The target is tyrosine phenol-lyase, a bacterial enzyme that breaks tyrosine down into phenol, pyruvate and ammonia. The sequence used here may cover only one domain.

Target sequence: MSVREMEAMAVGIEETLDFDNICQGPQFIAFMVDQLLKRGIPVVTPAGGLGCHLNAKAFLAHLPQNQYPSGALASALFIVSGIRGMERGTISEQRDENGVEPLANCELLRLAMPRRVYTMSQVLFAVDRIDWLYKNRQLIGGLEWEEEPEILRFFFGRLKPIGNWQEVLLAKFTEDFPDSK

The binder starts as a 92-residue miniprotein: STPKDRMVEEEIMSYVRSLKQFNLSADDLDDARFVVHHLVKAQKKIPTRKKFREIAAIVINGELEKLPPEFRRLLLNKVLKVIFKHYKPPHD

Folding the sequences together gives this model.
Amino acid sequence: MSVREMEAMAVGIEETLDFDNICQGPQFIAFMVDQLLKRGIPVVTPAGGLGCHLNAKAFLAHLPQNQYPSGALASALFIVSGIRGMERGTISEQRDENGVEPLANCELLRLAMPRRVYTMSQVLFAVDRIDWLYKNRQLIGGLEWEEEPEILRFFFGRLKPIGNWQEVLLAKFTEDFPDSK
Amino acid sequence: STPKDRMVEEEIMSYVRSLKQFNLSADDLDDARFVVHHLVKAQKKIPTRKKFREIAAIVINGELEKLPPEFRRLLLNKVLKVIFKHYKPPHD
């Protein structure tokens, strides 16, 4: 879409709709969930007042939970889009007294849109990048601890990718989106 | 988590929701709840109130850095007040 087409669309939106109310309301969340569902991407349903949640366990079904699919998906999304998600899953659990890692009931990634992301084109950009990740999900590997503290590991620990899958993913992304440098 | 832990978490979050002046979004509330939940759960493993205060301050200010400093201060003070009210010094 050209800059002139985007500018004309923006003026039309302002004339017909309260753009700030649309950008701040659950309408964007519901729209995003609908767009992802149409593409067969695993999302949490129904959409609520909380943001859009990707089902990282289903998205990255090839990863065991002890390789932290929610964190792996968060890092993959950031690499291809710059969108920061909030991972929730086994990575956020603490080990018990015997060092055993409890598996989380869900592996989720909440999409943390910037507070001022209010345009439909930015939502569609996010959907496009998530769709590409889903089609290429076999390239997304797991995470392992570089530094795992005894308490509050999610807050004070450090993770790293297993092997070099992030470099492989970026190379494929660059091949598929050569103008997105 | 125990029923007592959930009651303590809800007491703190009820206070957070009452802070209308910050216009917290649903995502902001979820982020705050996540932090509160884990601090309540971890408090029994942290040996002193002094150490808990230090850790809670680091977690709140780091994880909620995009929220106003005044909010983070109020949250920390409430977390400390409620946790110290309901739990004896964790490792005295």

The site combines charged and hydrophobic surfaces. Aspartates on the binder's second helix face the target's Arg88, Arg110 and Arg115, while its second and third helices rest against target residues Ile151, Leu152 and Phe154 to Phe156. All structures and binding effects described here are computed, not measured. Each candidate is compared with the parent sequence, the best design up to that point.

## Candidate 1: Lys66

Binder Lys66 sits in a loop and has no steady contact with the target. What is the predicted binding outcome of changing Lys66 to Tyr?

An improvement, so this becomes the parent sequence. Tyr66 lies against the target's Pro114 and Arg115, and binder Phe22 and His38 gain hydrogen bonds, although a salt bridge and a hydrogen bond disappear elsewhere. A flat ring probably suits proline and arginine surfaces better than a flexible, positive lysine does.

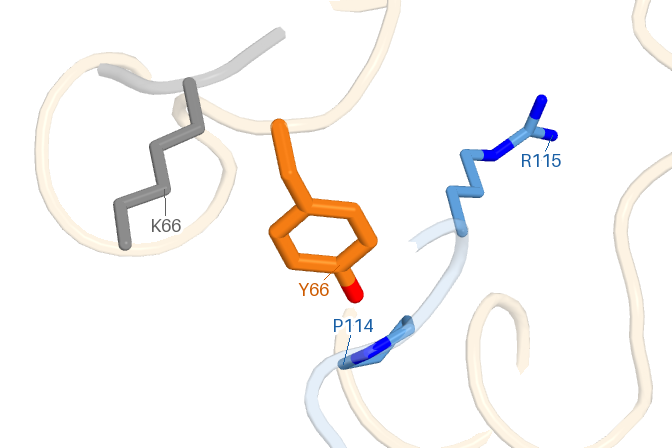
Lys66 to Tyr beside target Pro114 and Arg115, with the old side chain gray, the new one orange and target residues blue. Only one of the repeated predictions is pictured each time, with dashes for its possible hydrogen bonds; some don't hold up in repeat predictions, and the text doesn't count them.

## Candidate 2: His38

On the binder's second helix, His38 hydrogen-bonds to target Ser92 and Gln94 and touches Phe155. How does changing His38 to Gln alter the modelled interaction?

It is greatly diminished, and the parent sequence stays. Gln38 keeps the same contacts, and the only loss is a backbone hydrogen bond from binder Phe22 to target Arg115. The contacts do not explain so large a drop.

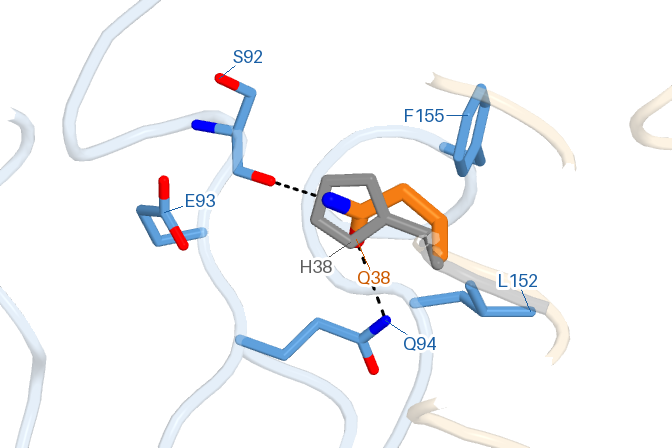
His38 to Gln, with target Ser92, Gln94 and Phe155.

## Candidate 3: Ala26

Binder Ala26, near the start of the second helix, grazes target Gly49. Does changing Ala26 to Pro reduce the expected affinity?

Yes, it does. Pro26 only brushes target Leu50, while binder Asp27 gains contact with Pro114. Nothing here clearly accounts for the decline, though a bulkier side chain may fit poorly beside this target loop.

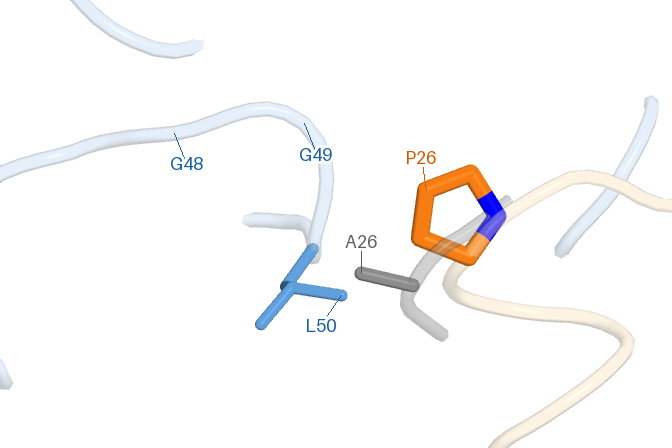
Ala26 to Pro, with target Gly48, Gly49 and Leu50.

## Candidate 4: Lys45 and Glu63

Binder Lys45, on the second helix, rests on target Ile151. Glu63, on the third, forms a salt bridge with target Arg88 and touches Phe155. Would you rate Lys45 to Asn with Glu63 to Lys as positive, negative or null for predicted affinity?

Negative, most likely. Both new residues keep the nonpolar contacts, but the salt bridge goes, as do hydrogen bonds from binder Phe22 and His38. Placing a positive charge near an arginine is a plausible cause, although the two changes cannot be separated.

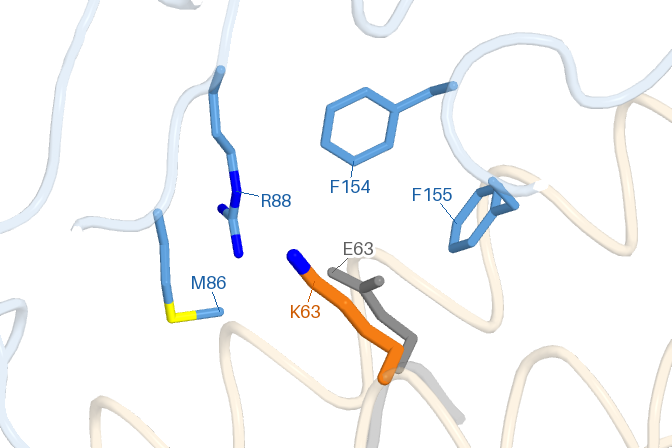
Glu63 to Lys, with target Arg88, Phe154 and Phe155.

## Candidate 5: Ser25 and Asp27

The binder's loop residue Ser25 has no steady partner. Asp27, on the second helix, lies against target Leu50 and forms a salt bridge with Arg110. What is the computed outcome of Ser25 to Asp with Asp27 to Glu?

A large reduction. Asp25 hardly reaches target Arg115, and Glu27 keeps Leu50 but loses Arg110, which pairs with binder Asp30 instead. Binder Tyr66 also leaves Pro114, and Leu67 leaves Arg115. The pair seems to unsettle this edge of the interface, even though acids might look like natural partners for its arginines.

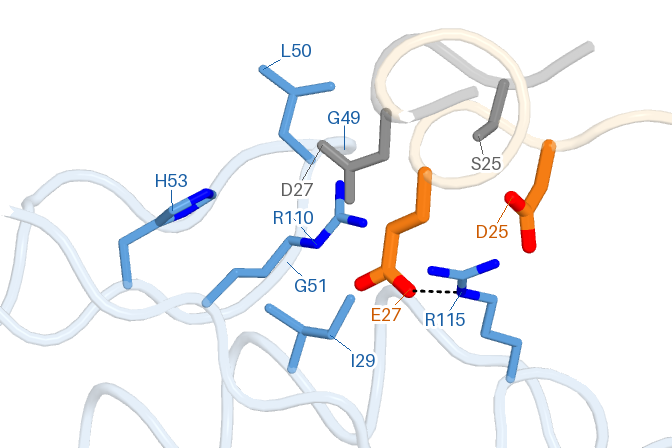
Ser25 to Asp and Asp27 to Glu, with target Leu50, Arg110 and Arg115.

## Candidate 6: Ser25

In the parent sequence, Ser25 lies just before the second helix and makes no lasting target contact. How does Ser25 to Gly alter the predicted interaction?

It is diminished. Gly25 has no steady partner either, so the contacts offer no explanation. Serine often caps the start of a helix, and losing that support may matter within the binder.

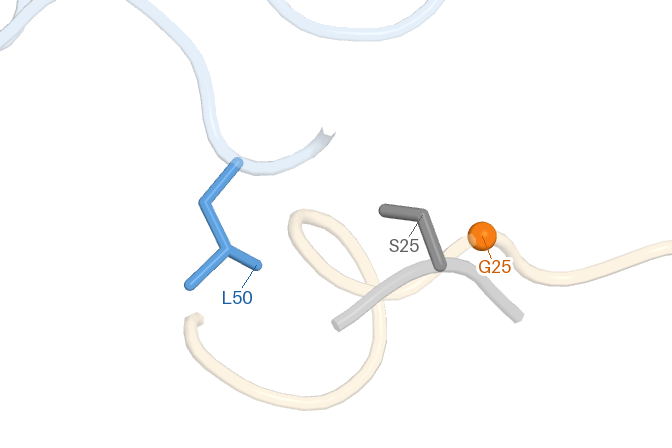
Ser25 to Gly, with target Leu50.

## Candidate 7: Asp27 and Tyr66

Binder Asp27 touches target Leu50 and pairs with Arg110, while Tyr66 lies on Pro114 and Arg115. Does Asp27 to Leu with Tyr66 to Trp reduce the modelled affinity?

Yes, it reduces it. Leu27 still touches Leu50 and Arg110 but cannot form the salt bridge, and Trp66 moves to target Met86. The larger ring may not fit where tyrosine does, but either change could be responsible.

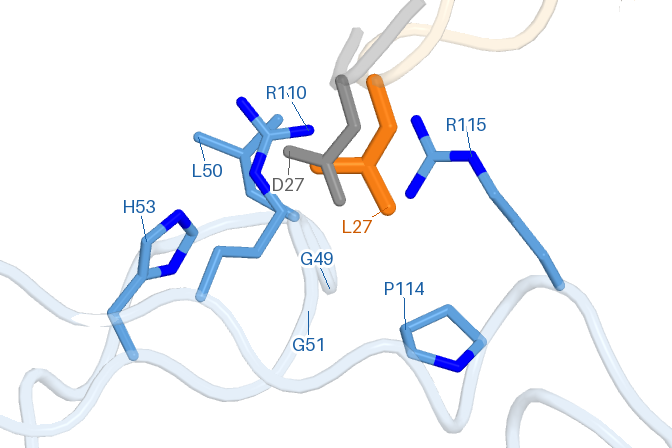
Asp27 to Leu, with target Leu50 and Arg110.

## Candidate 8: Asp31 and Phe34

On the binder's second helix, Asp31 forms salt bridges with target Arg88 and Arg110, and Phe34 nestles among Arg88, Ser92, Phe154 and Phe155. Is Asp31 to Ser with Phe34 to Leu positive, negative or null for expected affinity?

Strongly negative, most likely. No reliable bound arrangement emerges, so new contacts cannot be described. Removing a central charge and an aromatic ring together probably leaves too little to anchor the helix.

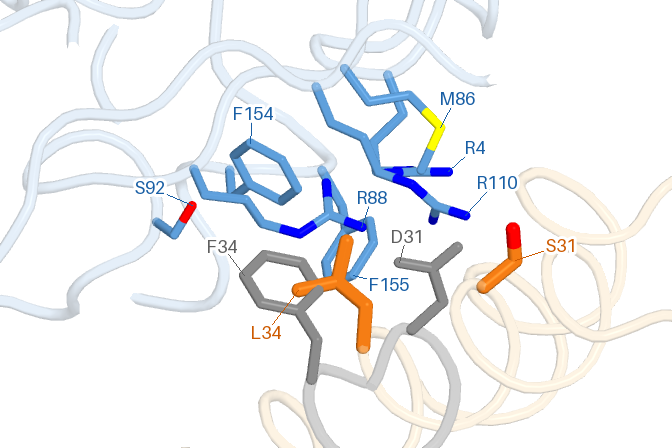
Asp31 to Ser and Phe34 to Leu, with target Arg88, Arg110, Phe154 and Phe155.

## Candidate 9: Asn23 and Phe34

Binder Asn23, in a loop, just brushes target Arg115, while Phe34 contacts Arg88, Ser92, Phe154 and Phe155. What binding outcome is predicted for Asn23 to Thr with Phe34 to Ala?

A large reduction, again without a dependable bound structure. Alanine cannot fill the space of a phenyl ring, which makes it the likelier cause, though Thr23 is not tested separately.

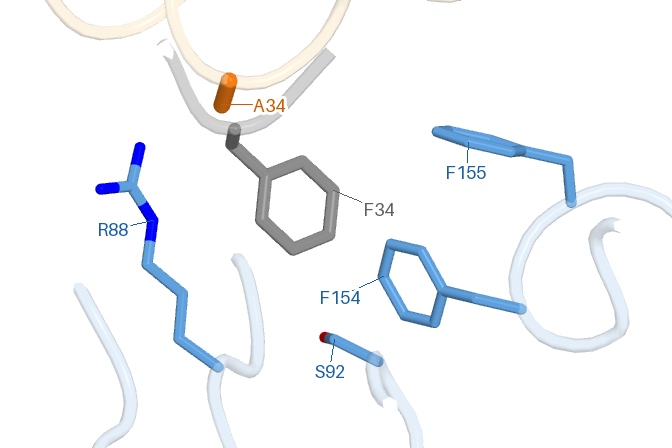
Phe34 to Ala, with target Arg88, Ser92, Phe154 and Phe155.

## Candidate 10: Asp27

Binder Asp27 offers a negative charge to target Arg110 and also touches Leu50. How does Asp27 to Asn, similar in shape but neutral, alter the computed interaction?

It is diminished. Asn27 hydrogen-bonds to Arg110 and the Leu50 backbone, and binder Asp30 takes up a salt bridge with Arg110. Further along, binder Phe34 and His38 both lose target Phe155. The new hydrogen bonds apparently do not repay the lost charge and shifted packing in this setting.

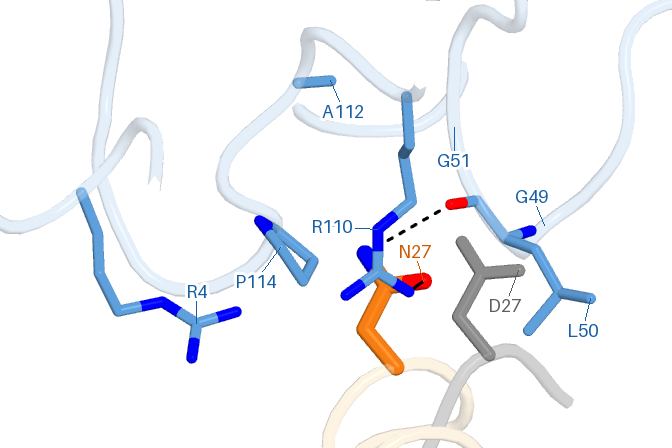
Asp27 to Asn, with target Leu50 and Arg110.

## Candidate 11: Asp27 and Phe34

Binder Asp27 meets target Leu50 and Arg110, and Phe34, two helical turns on, meets Arg88, Ser92, Phe154 and Phe155. Does Asp27 to Trp with Phe34 to Leu reduce the predicted affinity?

Yes, greatly, and the binder has no trustworthy placement. Trp27 may be too bulky, but all three candidates lacking Phe34 share this result. That points toward a need for its ring, although each also carries a second change.

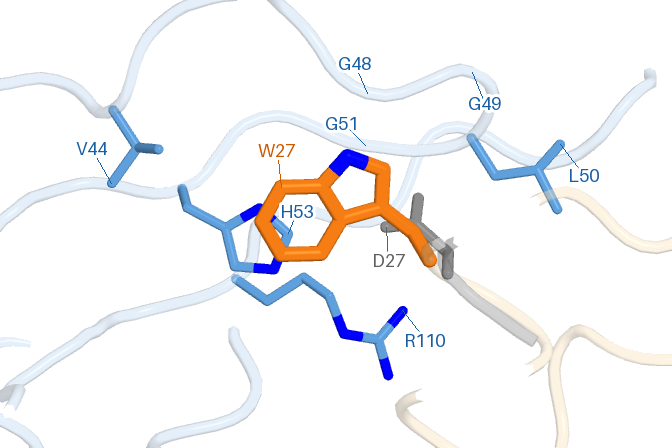
Asp27 to Trp, with target Leu50, His53 and Arg110.

## Candidate 12: Ala26

Binder Ala26 has only glancing contact with target Gly49. Would you rate Ala26 to Val as positive, negative or null for modelled affinity?

Negative, most likely. Like proline, valine merely skims target Leu50. Both results suggest that extra bulk here buys no useful packing.

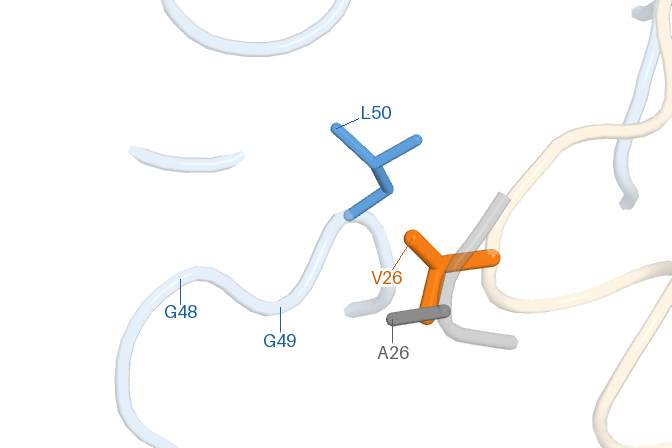
Ala26 to Val, with target Gly48, Gly49 and Leu50.

## Candidate 13: Ala42

Binder Ala42, on the second helix, sits against target Leu152. What is the expected binding outcome of Ala42 to Thr?

A reduction. Thr42 keeps that contact, so the cause is not evident. A polar, branched side chain may suit both the helix and its hydrophobic neighbor less well.

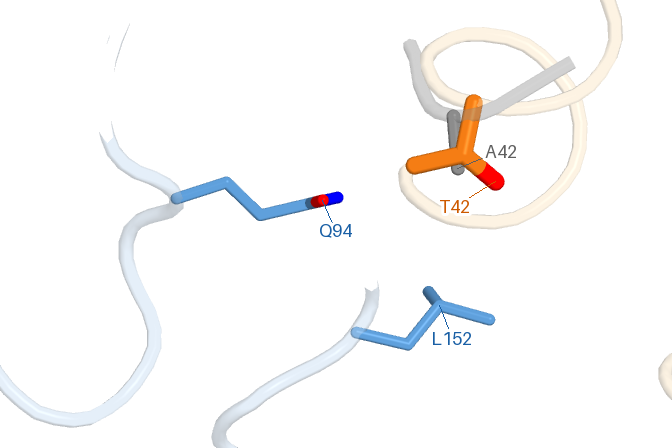
Ala42 to Thr, with target Gln94 and Leu152.

## Candidate 14: Asp27 and His38

Binder Asp27 contacts target Leu50 and Arg110, while His38 hydrogen-bonds to Ser92 and Gln94 and touches Phe155. How does Asp27 to Ile with His38 to Gln alter the predicted interaction?

It is enhanced, and both changes enter the parent sequence. Ile27 now packs against target His53, and Gln38 keeps the bonds to Gln94 while touching Phe154. Binder Ile58 gains Phe155 as Phe34 loses it, and binder Arg33 comes close to the like-charged Arg88.

Gln38 alone is predicted to be much worse, so a change's value can depend on its company. Ile27 may seat the helix differently, but without testing it alone we cannot tell whether it drives the gain or the two cooperate.

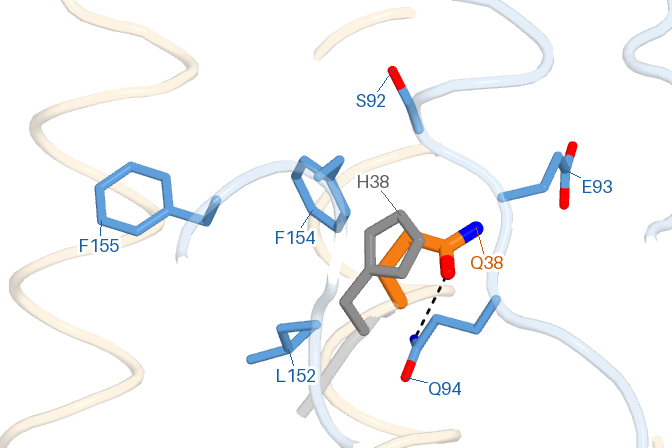
His38 to Gln, with target Gln94, Phe154 and Phe155.

## Candidate 15: Val59 and Glu63

On the binder's third helix, Val59 touches target Phe155. Glu63 now holds Arg110 through a salt bridge and a backbone hydrogen bond, and touches Phe154 and Phe155. Does Val59 to Trp with Glu63 to Tyr reduce the computed affinity?

No, it raises it, and both changes are carried forward. Trp59 spans target Leu152 and Phe155. Tyr63 lies against Met86, Arg88 and Phe154, hydrogen-bonds to the Glu87 backbone and keeps the backbone bond to Arg110. Binder Lys41 gains a salt bridge with target Glu93, while Ala42 loses Leu152. Broader coverage by the two rings probably outweighs the lost charge, though their shares are unknown.

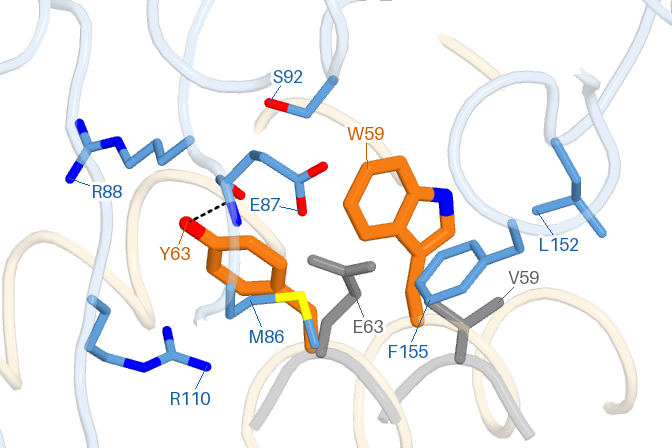
Val59 to Trp and Glu63 to Tyr, with target Met86, Glu87, Arg88, Leu152 and Phe155.

## Candidate 16: Ser25 and Asp31

Binder Ser25 now grazes target Gly48 and Gly49, while Asp31 hydrogen-bonds to His53 and forms salt bridges with Arg88 and Arg110. Is Ser25 to Leu with Asp31 to Ser positive, negative or null for predicted affinity?

Strongly negative, most likely. Leu25 rests on Gly48, but Ser31 scarcely reaches either arginine, and binder Ile27 loses contact with target Val44. The missing salt bridges are the likeliest cause, although replacing Ser25 may contribute too.

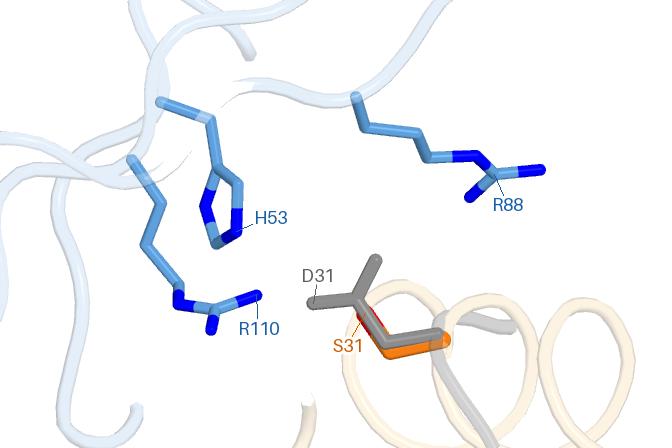
Asp31 to Ser, with target His53, Arg88 and Arg110.

## What the predictions favor

Candidate 15 is the best design overall, with a confidently modelled interface and predicted binding far better than the start. It carries Asp27 to Ile, His38 to Gln, Val59 to Trp, Glu63 to Tyr and Lys66 to Tyr.

Its sequence is: STPKDRMVEEEIMSYVRSLKQFNLSAIDLDDARFVVHQLVKAQKKIPTRKKFREIAAIWINGYLEYLPPEFRRLLLNKVLKVIFKHYKPPHD

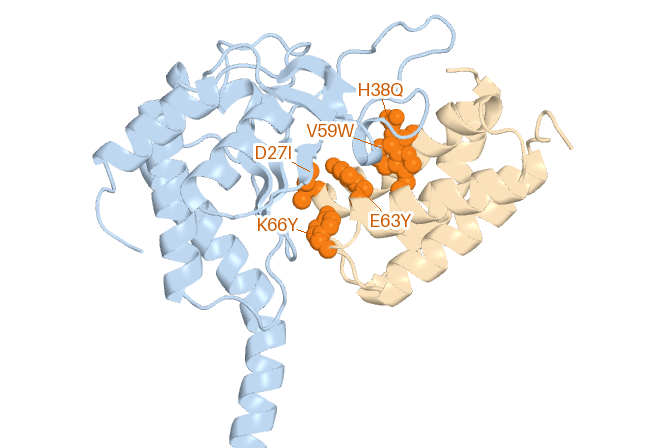
The final complex, with the target pale blue, the binder pale orange and side chains that differ from the start shown as orange spheres.

The predictions favor an acidic center surrounded by rings and hydrophobic side chains. Binder Asp31 pairs with target Arg88 and Arg110, supported by Asp30, while Phe34 lies against Arg88 and Ser92. Ile58, Trp59 and Tyr63 cover the target's hydrophobic patch from Leu152 to Phe156. Tyr66, by now resting on target Leu50, Arg110 and Ala112, supplies another ring. Ile27 meets target Val44 and His53 and is favored together with Gln38, which joins Lys41 and Lys45 in making polar contacts along the target's Glu93 to Arg95 loop.

The predictions discourage replacing the binder's Ser25, enlarging Ala26, putting threonine at 42 or introducing Gln38 by itself. On the evidence of paired changes, they also argue against a positive charge at binder position 63 and, most strongly, against giving up the charge of Asp31 or the ring of Phe34.